User: The target is a DUF4429 domain-containing protein from Schumannella.

Target sequence: MSYTEFTLAGDHQHAMNVVGSTIVGLGFRAQIQPDGEHRFSRGDLQSSVMVGGIAGSRFYVEFDVLFGTDAAGNLTARIQRGSRSLFKGGRLGVGQADDAFEQIVNAVGAATTQAGIYLGATAE

Starting minibinder: GEAVERLIRQQPPAQQEELRYFNSLQNPDASEEEGVEGIRVFLKMSPEKREQEIRFLADAHAVAVARAQ

Here is the predicted structure of the unmutated complex.
């Protein structure tokens, strides 16, 4: 499954806050999951199902963030696509989901760079 | 919802205030089942992890409130 994982220097609380505040600043809200991941979502799932990929600002977007620690003690933040983006808009809906994920990853990368904590990212 | 409140009331009184605060910081659109599971995950955390989680969610919540202005 697609993901981008950031490696972040410094205090873990601060790094987590930079990541979380950036995502919430894009209109998302967080819900903790059974495995400890944070599920961020935005939009209206019902409206997205009804109109397919053309709900505009109501288009449902979901992804998970898993915080961890690497061998060097740096915070890792893995941003992974969620599985509950249910829509029937086909190719248009896929484009909106891809755009939203890119927006989130780019915003987190920019915010962590501006905060001086960005060490790198890996993607798959 | 009623299942979330029931779970919170099962805990020692001192912990209930923290749990209600934690719950208020979760996604308001989450299902009742997700709410219950969130409380269970939070309860398994060490005191240090709970404090870290609350600080994370509170900071994010402040951004959400400011954005709604």

All structures and changes in binding here are predictions, not measurements.

The first round is E53Y. In the binder's helix 4, E53 lies against target H38 and hydrogen-bonds to it. What happens?

Expert: Predicted affinity falls sharply, and the binder can no longer be placed reliably on the target. A bulky ring may be unable to reproduce glutamate's polar contact with the histidine. The starting design remains the template, the best design so far, on which each round builds.

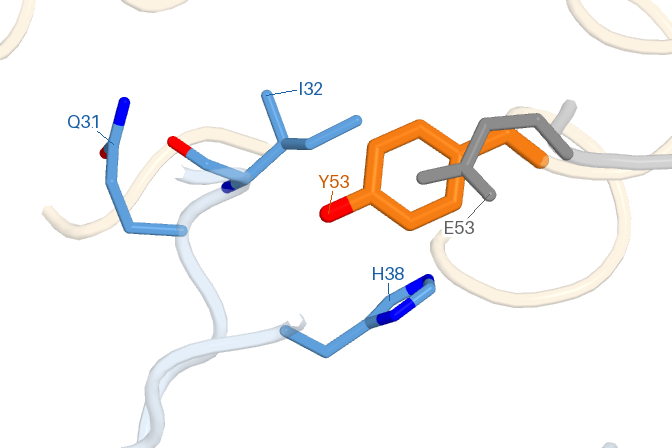
E53Y near target Q31, I32 and H38, with the old side chain gray, the new one orange and target residues blue. Throughout, dashed lines are the polar contacts of just the one model drawn; the text goes by what most predictions agree on, which may be fewer bonds.

User: Next is F56Q, also in helix 4. F56 nestles among target M16, G20, H38 and F67.

Expert: Predicted binding is greatly reduced, with no dependable bound structure. Glutamine is smaller and polar, so it probably cannot cover this largely nonpolar patch as the phenyl ring does.

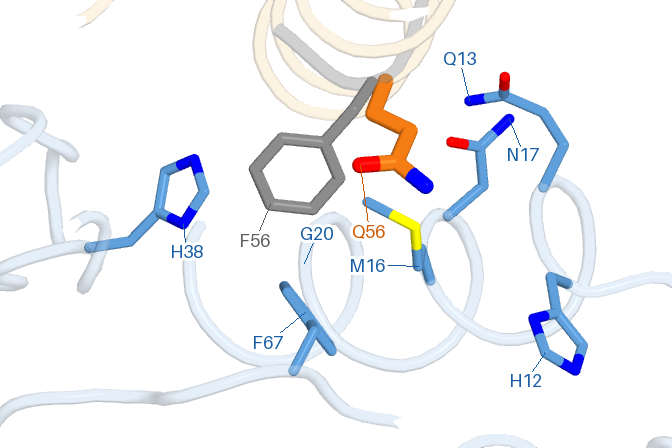
F56Q overlaid on the earlier pose, near target M16, G20, H38 and F67.

User: What about Q26H/F56T? It changes that same phenylalanine and loop residue Q26, which rests on target Q31 and hydrogen-bonds to both Q31 and the I32 backbone.

Expert: The pair scores far below the template, and its position on the target is uncertain. Threonine may be too short for the patch, and histidine may miss glutamine's hydrogen bonds, but their effects cannot be separated.

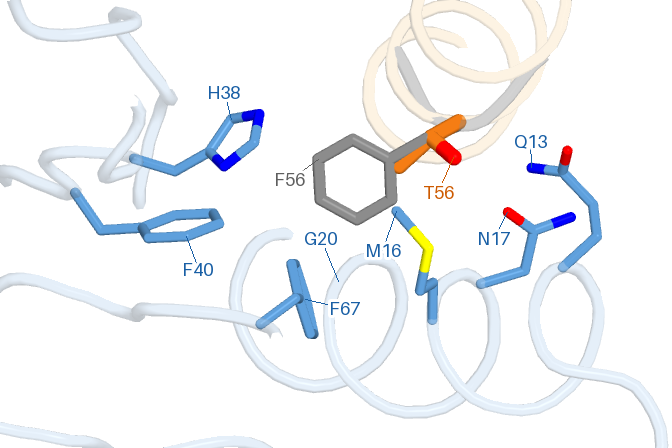
F56T overlaid on the earlier pose, near target M16, G20, H38, F40 and F67.

User: And E53W/A64D? E53 bonds to target H38, while A64, farther along helix 4, touches target R29.

Expert: Predicted affinity is much lower, and no clear binding mode emerges. Aspartate could in principle pair with arginine, but there may be little room for it. A ring at position 53 is already costly in E53Y, so tryptophan alone might account for the loss.

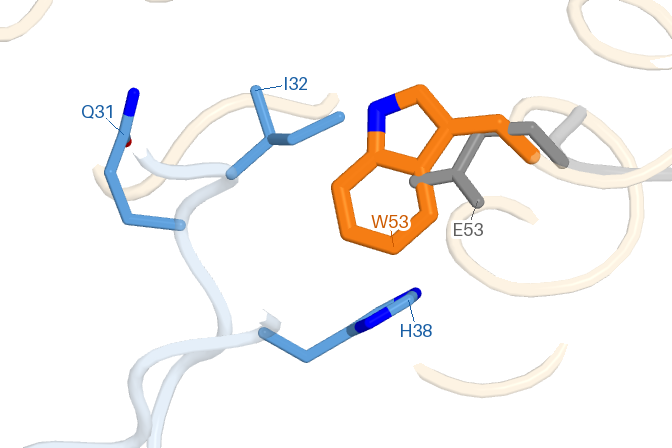
E53W beside target Q31, I32 and H38.

User: How does E34N/M45K fare? E34, in helix 3, leans on target Q31, bonds to it through its own backbone and forms a salt bridge with target R84. Loop residue M45 only grazes target I32.

Expert: It is predicted to impair binding severely. N34 keeps only the backbone bond, and K45 finds no lasting partner. Binder F22 and E53 gain contact with target I32, but Q26 stops resting on target Q31, and N27 loses its bond to the target's R29 backbone. Both the lost salt bridge and the loosened loop could contribute.

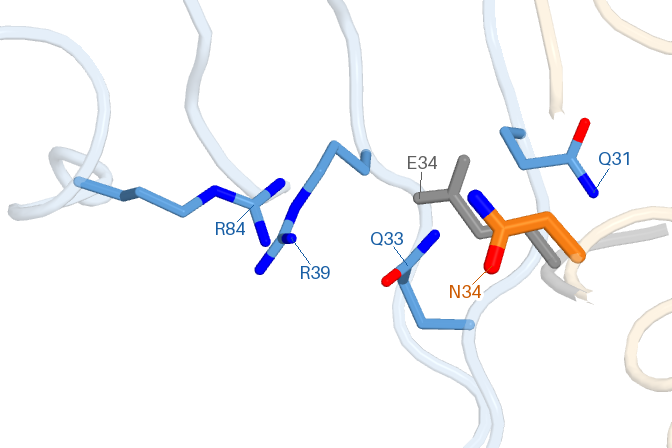
E34N with target Q31, Q33, R39 and R84.

User: What does L25S do? L25, at the end of helix 2, just brushes target R29 and A30.

Expert: Predicted affinity drops steeply, leaving no trustworthy model of the complex. Such light contacts do not explain this. Leucine may support the helix and position the following loop in a way that a small, polar serine cannot.

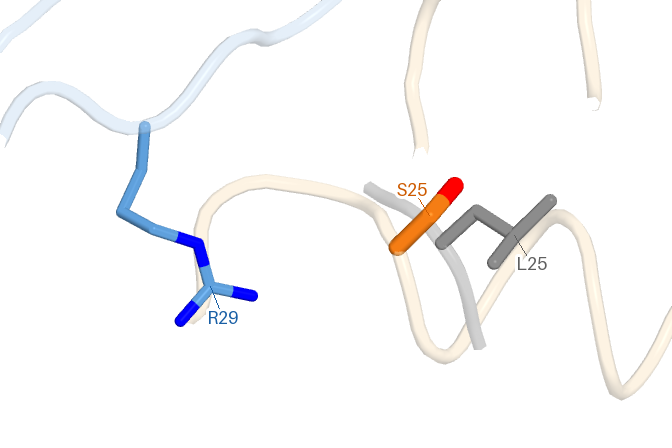
L25S beside target R29.

User: Next comes E34D/E53M, at the glutamate that meets target Q31 and R84 and the one that meets target H38.

Expert: This variant scores far below the template and cannot be placed with confidence. Aspartate keeps the charge but shortens the reach, while methionine gives up the carboxylate that bonds to the histidine. Either could be responsible.

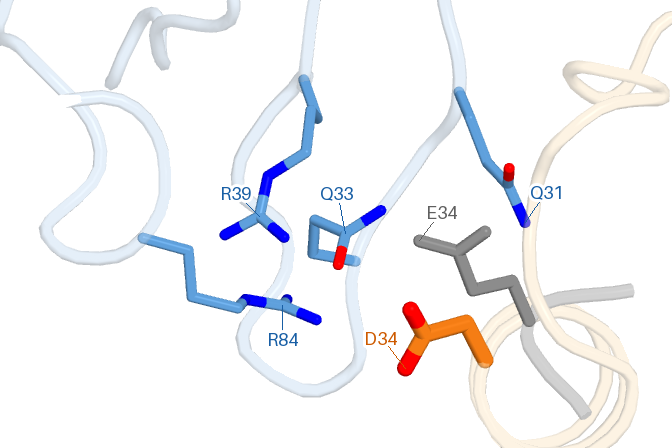
E34D with target Q31, Q33, R39 and R84.

User: What about L25W/R67L? L25 lightly touches target R29 and A30. R67, late in helix 4, lies over target G25 and G27 and bonds to the G25 backbone.

Expert: Predicted binding is strongly reduced. L67 makes no steady contact, while the backbone of W25 bonds to target R29. In the binder's loop, N27 gains a backbone bond to target Q31, but Q26 loses its bond to target I32. Leucine's side chain cannot hydrogen-bond as arginine's does, and tryptophan may shift the loop, so both are plausible causes.

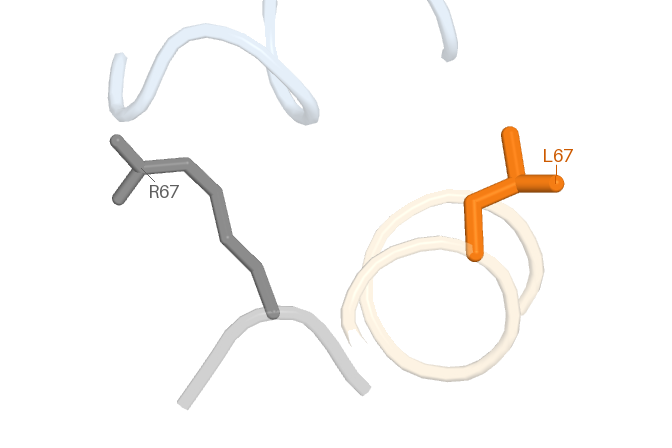
R67L with the old binder overlaid on the new pose and no target residue near enough to show.

User: And E37A/K49R? E37, in helix 3, sits against target P34. K49, in helix 4, has no steady contact with the target.

Expert: Predicted affinity rises, and this becomes the template. A37 still meets target P34, and R49 just reaches target H38. Alanine may suit the nonpolar proline ring better than a charged group does, and it favors helices, but neither substitution can be credited alone.

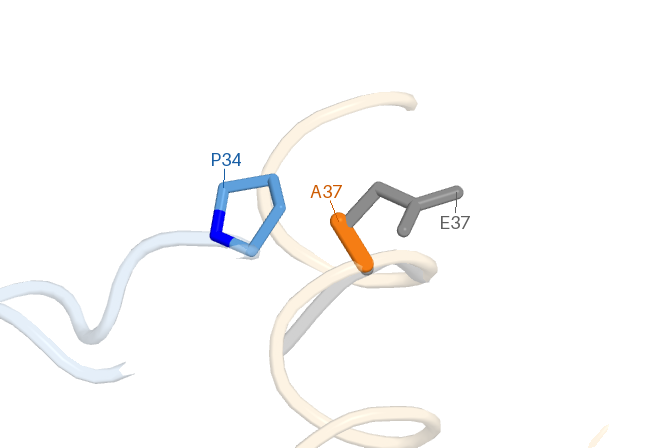
E37A beside target P34.

User: On that template, what does E34Y/H61F do? E34 still touches target Q31 and bonds to it through its backbone, though without the R84 salt bridge. H61, in helix 4, skims target R29.

Expert: Predicted affinity is far lower, and the bound arrangement is unresolved. Tyrosine may crowd the target strand around Q31, or phenylalanine may disturb the binder's own packing.

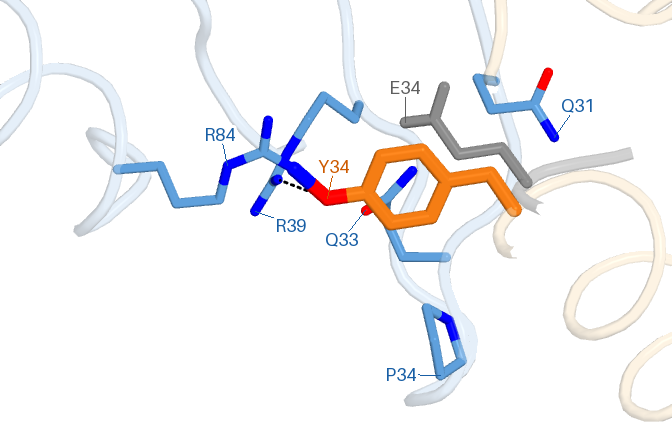
E34Y with target Q31, Q33, P34, R39 and R84.

User: Next is G38Q. This helix 3 glycine has only faint contact with target Q31 and I32.

Expert: It scores below the template. Q38 settles against target Q31 and bonds to the I32 backbone, while binder F22 and E53 reach target I32 and V41 reaches target Q33. However, binder Q26 loses its hold on Q31 and I32. The new glutamine appears to compete for the same partners, and the added contacts seem not to repay that loss.

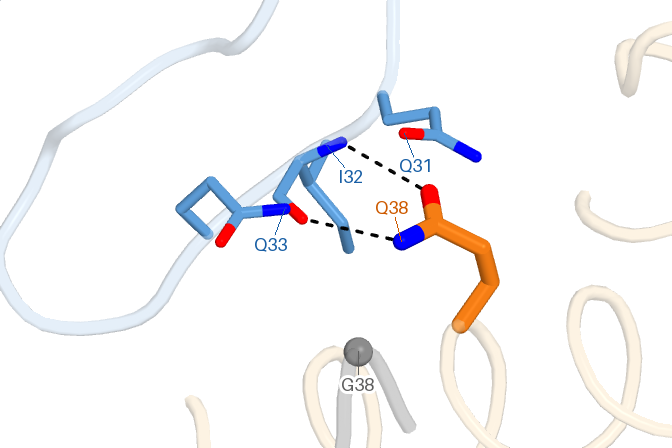
G38Q beside target Q31, I32 and Q33.

User: How about L25Y/Q26M? L25 now grazes only target R29, and Q26 hydrogen-bonds to target Q31 and the I32 backbone.

Expert: Together they are predicted to impair binding greatly, and no reliable complex results. Methionine resembles glutamine in size but lacks its amide, so those bonds are presumably lost. Tyrosine's share is unknown.

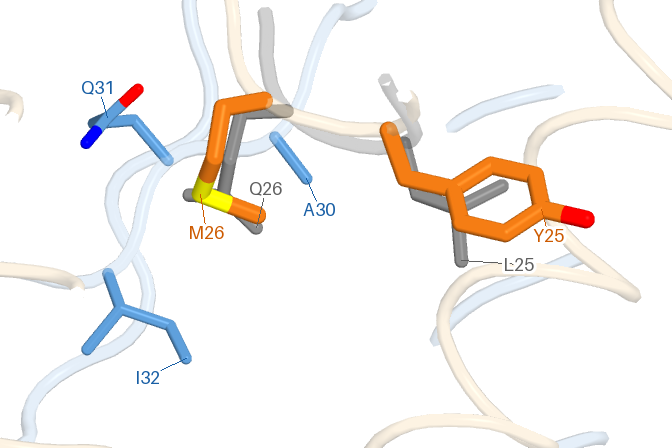
L25Y/Q26M near target A30, Q31 and I32.

User: What happens with D59N? D59, in helix 4, touches target N17 and hydrogen-bonds to target S21.

Expert: Predicted binding is reduced. N59 stays against N17 but loses the S21 bond, and binder N27 loses its bond to the target's R29 backbone. Since the shape hardly changes, the serine hydroxyl probably prefers the charged carboxylate as an acceptor.

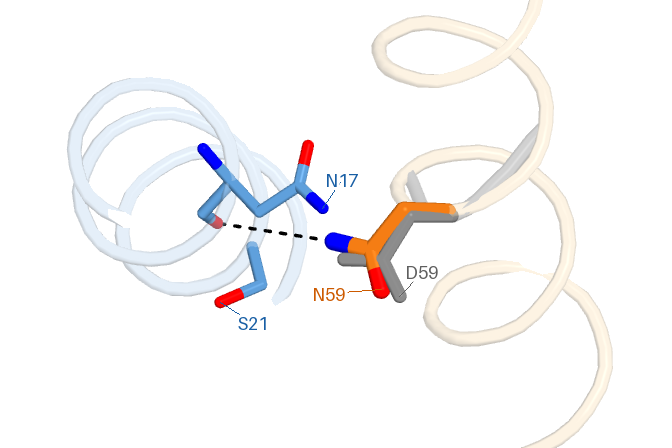
D59N beside target N17 and S21.

User: And Q26E/R55K? Q26 bonds to target Q31 and I32, while R55, in helix 4, rests on target Q13.

Expert: Predicted affinity falls a long way, although both new residues keep the old contacts. Binder Q52 gains packing against target Q13, but E34 no longer leans on target Q31, and N27 loses its bond to the target's R29 backbone. These shifts explain the drop only partly. Glutamate may be costly because it brings a charge against the strand and normally cannot donate a hydrogen bond, though lysine may also contribute.

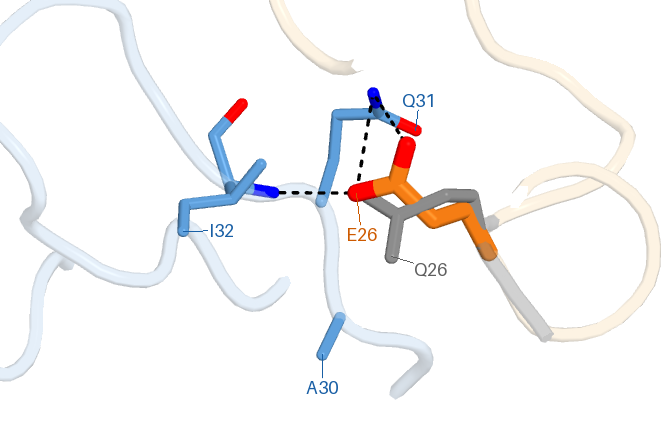
Q26E near target A30, Q31 and I32.

User: What about E34F/D59L? E34 engages target Q31, and D59 meets target N17 and S21.

Expert: The variant scores far below the template. F34 leaves Q31 for target Q33 and P34, and L59 touches N17 without bonding to S21. Binder N27 also loses its bonds to target S41 and the R29 backbone. Nonpolar contact seems a poor exchange for these polar interactions.

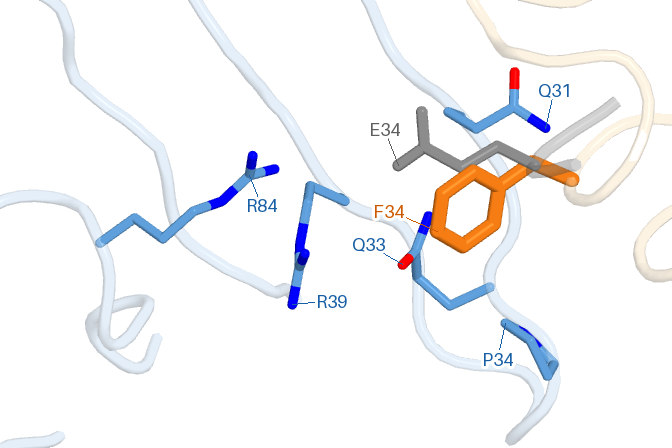
E34F with target Q31, Q33, P34, R39 and R84.

User: Next is E18A. E18, in helix 2, makes no lasting contact with the target.

Expert: Predicted binding is improved, and E18A joins the template. A18 has no steady target partner either, so direct contact does not explain the gain. Alanine may stabilize the helix or relieve an unfavorable charge interaction.

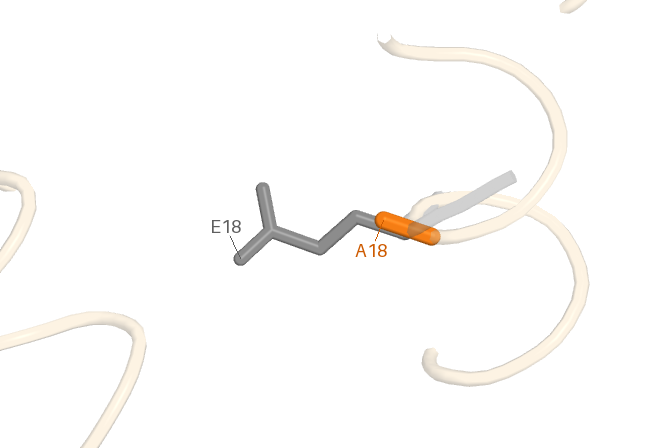
E18A, with no target residue close enough to show.

User: How does Q26Y/A64E fare? Q26 holds target Q31 and I32, and its backbone now bonds to target R29. A64 also touches R29.

Expert: Predicted affinity is much lower, and the binder's placement is uncertain. Tyrosine probably cannot match glutamine's bonding geometry, and glutamate may be too large for alanine's place. As with A64D, the accompanying substitution obscures the effect of an acid near R29.

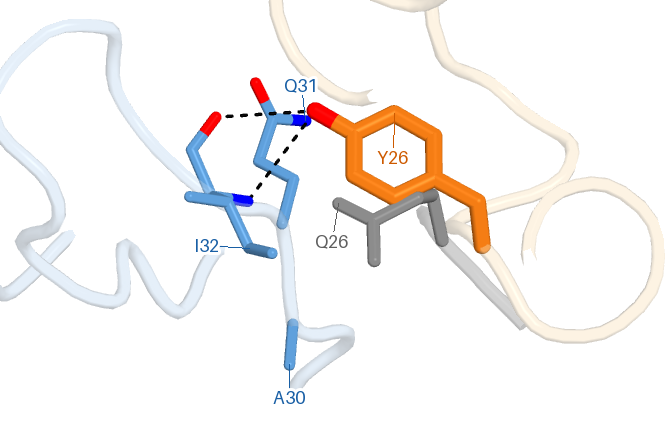
Q26Y near target A30, Q31 and I32.

User: Which design is best overall, and what does this target want from a binder?

Expert: The best carries E18A/E37A/K49R, and its predicted affinity is far higher than the starting design's.

Final sequence: GEAVERLIRQQPPAQQEALRYFNSLQNPDASEEEGVAGIRVFLKMSPERREQEIRFLADAHAVAVARAQ

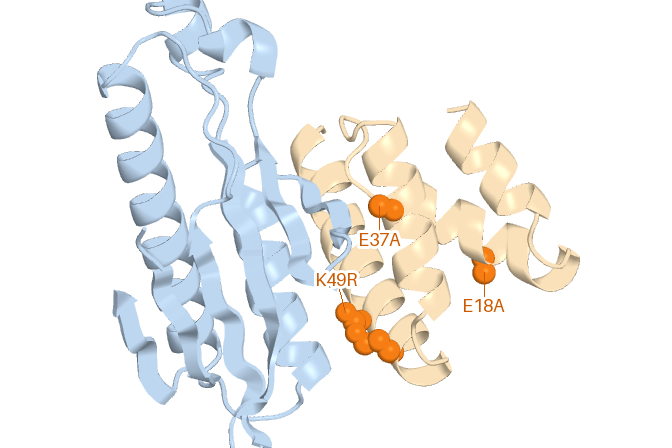
The final complex, with the target pale blue, the binder pale orange and side chains that differ from the start as orange spheres.

Its confidently modelled interface has two main parts. In one, the binder's loop and helix 3 meet the target's strands. The predictions favor amides in the loop: Q26 bonds to target Q31 and I32, and N27, which is never varied, bonds to target R29, A30 and S41. They also favor leucine at 25, glutamate at 34 against target Q31, and glycine over glutamine at 38. Binder V41 adds nonpolar contact with target I32 and P34.

In the other, helix 4 runs along the target's helix. Here the predictions favor a large nonpolar ring at 56, among target M16, G20, H38 and F67, flanked by carboxylates at 53 for target H38 and at 59 for target S21. The binder's compact A60, V63 and A64 cover target S21, V24 and R29, and its R67 reaches the target's G25 backbone. The evidence is most direct for binder positions 25, 38, 53, 56 and 59, since 26, 34, 64 and 67 change only in pairs.

The predictions argue against trading hydrogen-bonding groups for bulk, making position 56 polar, or adding a side chain that competes with Q26. Even a near match in shape, such as D59N, can cost predicted affinity. They favor keeping the central contacts intact and making modest substitutions at the edge of the interface or away from it.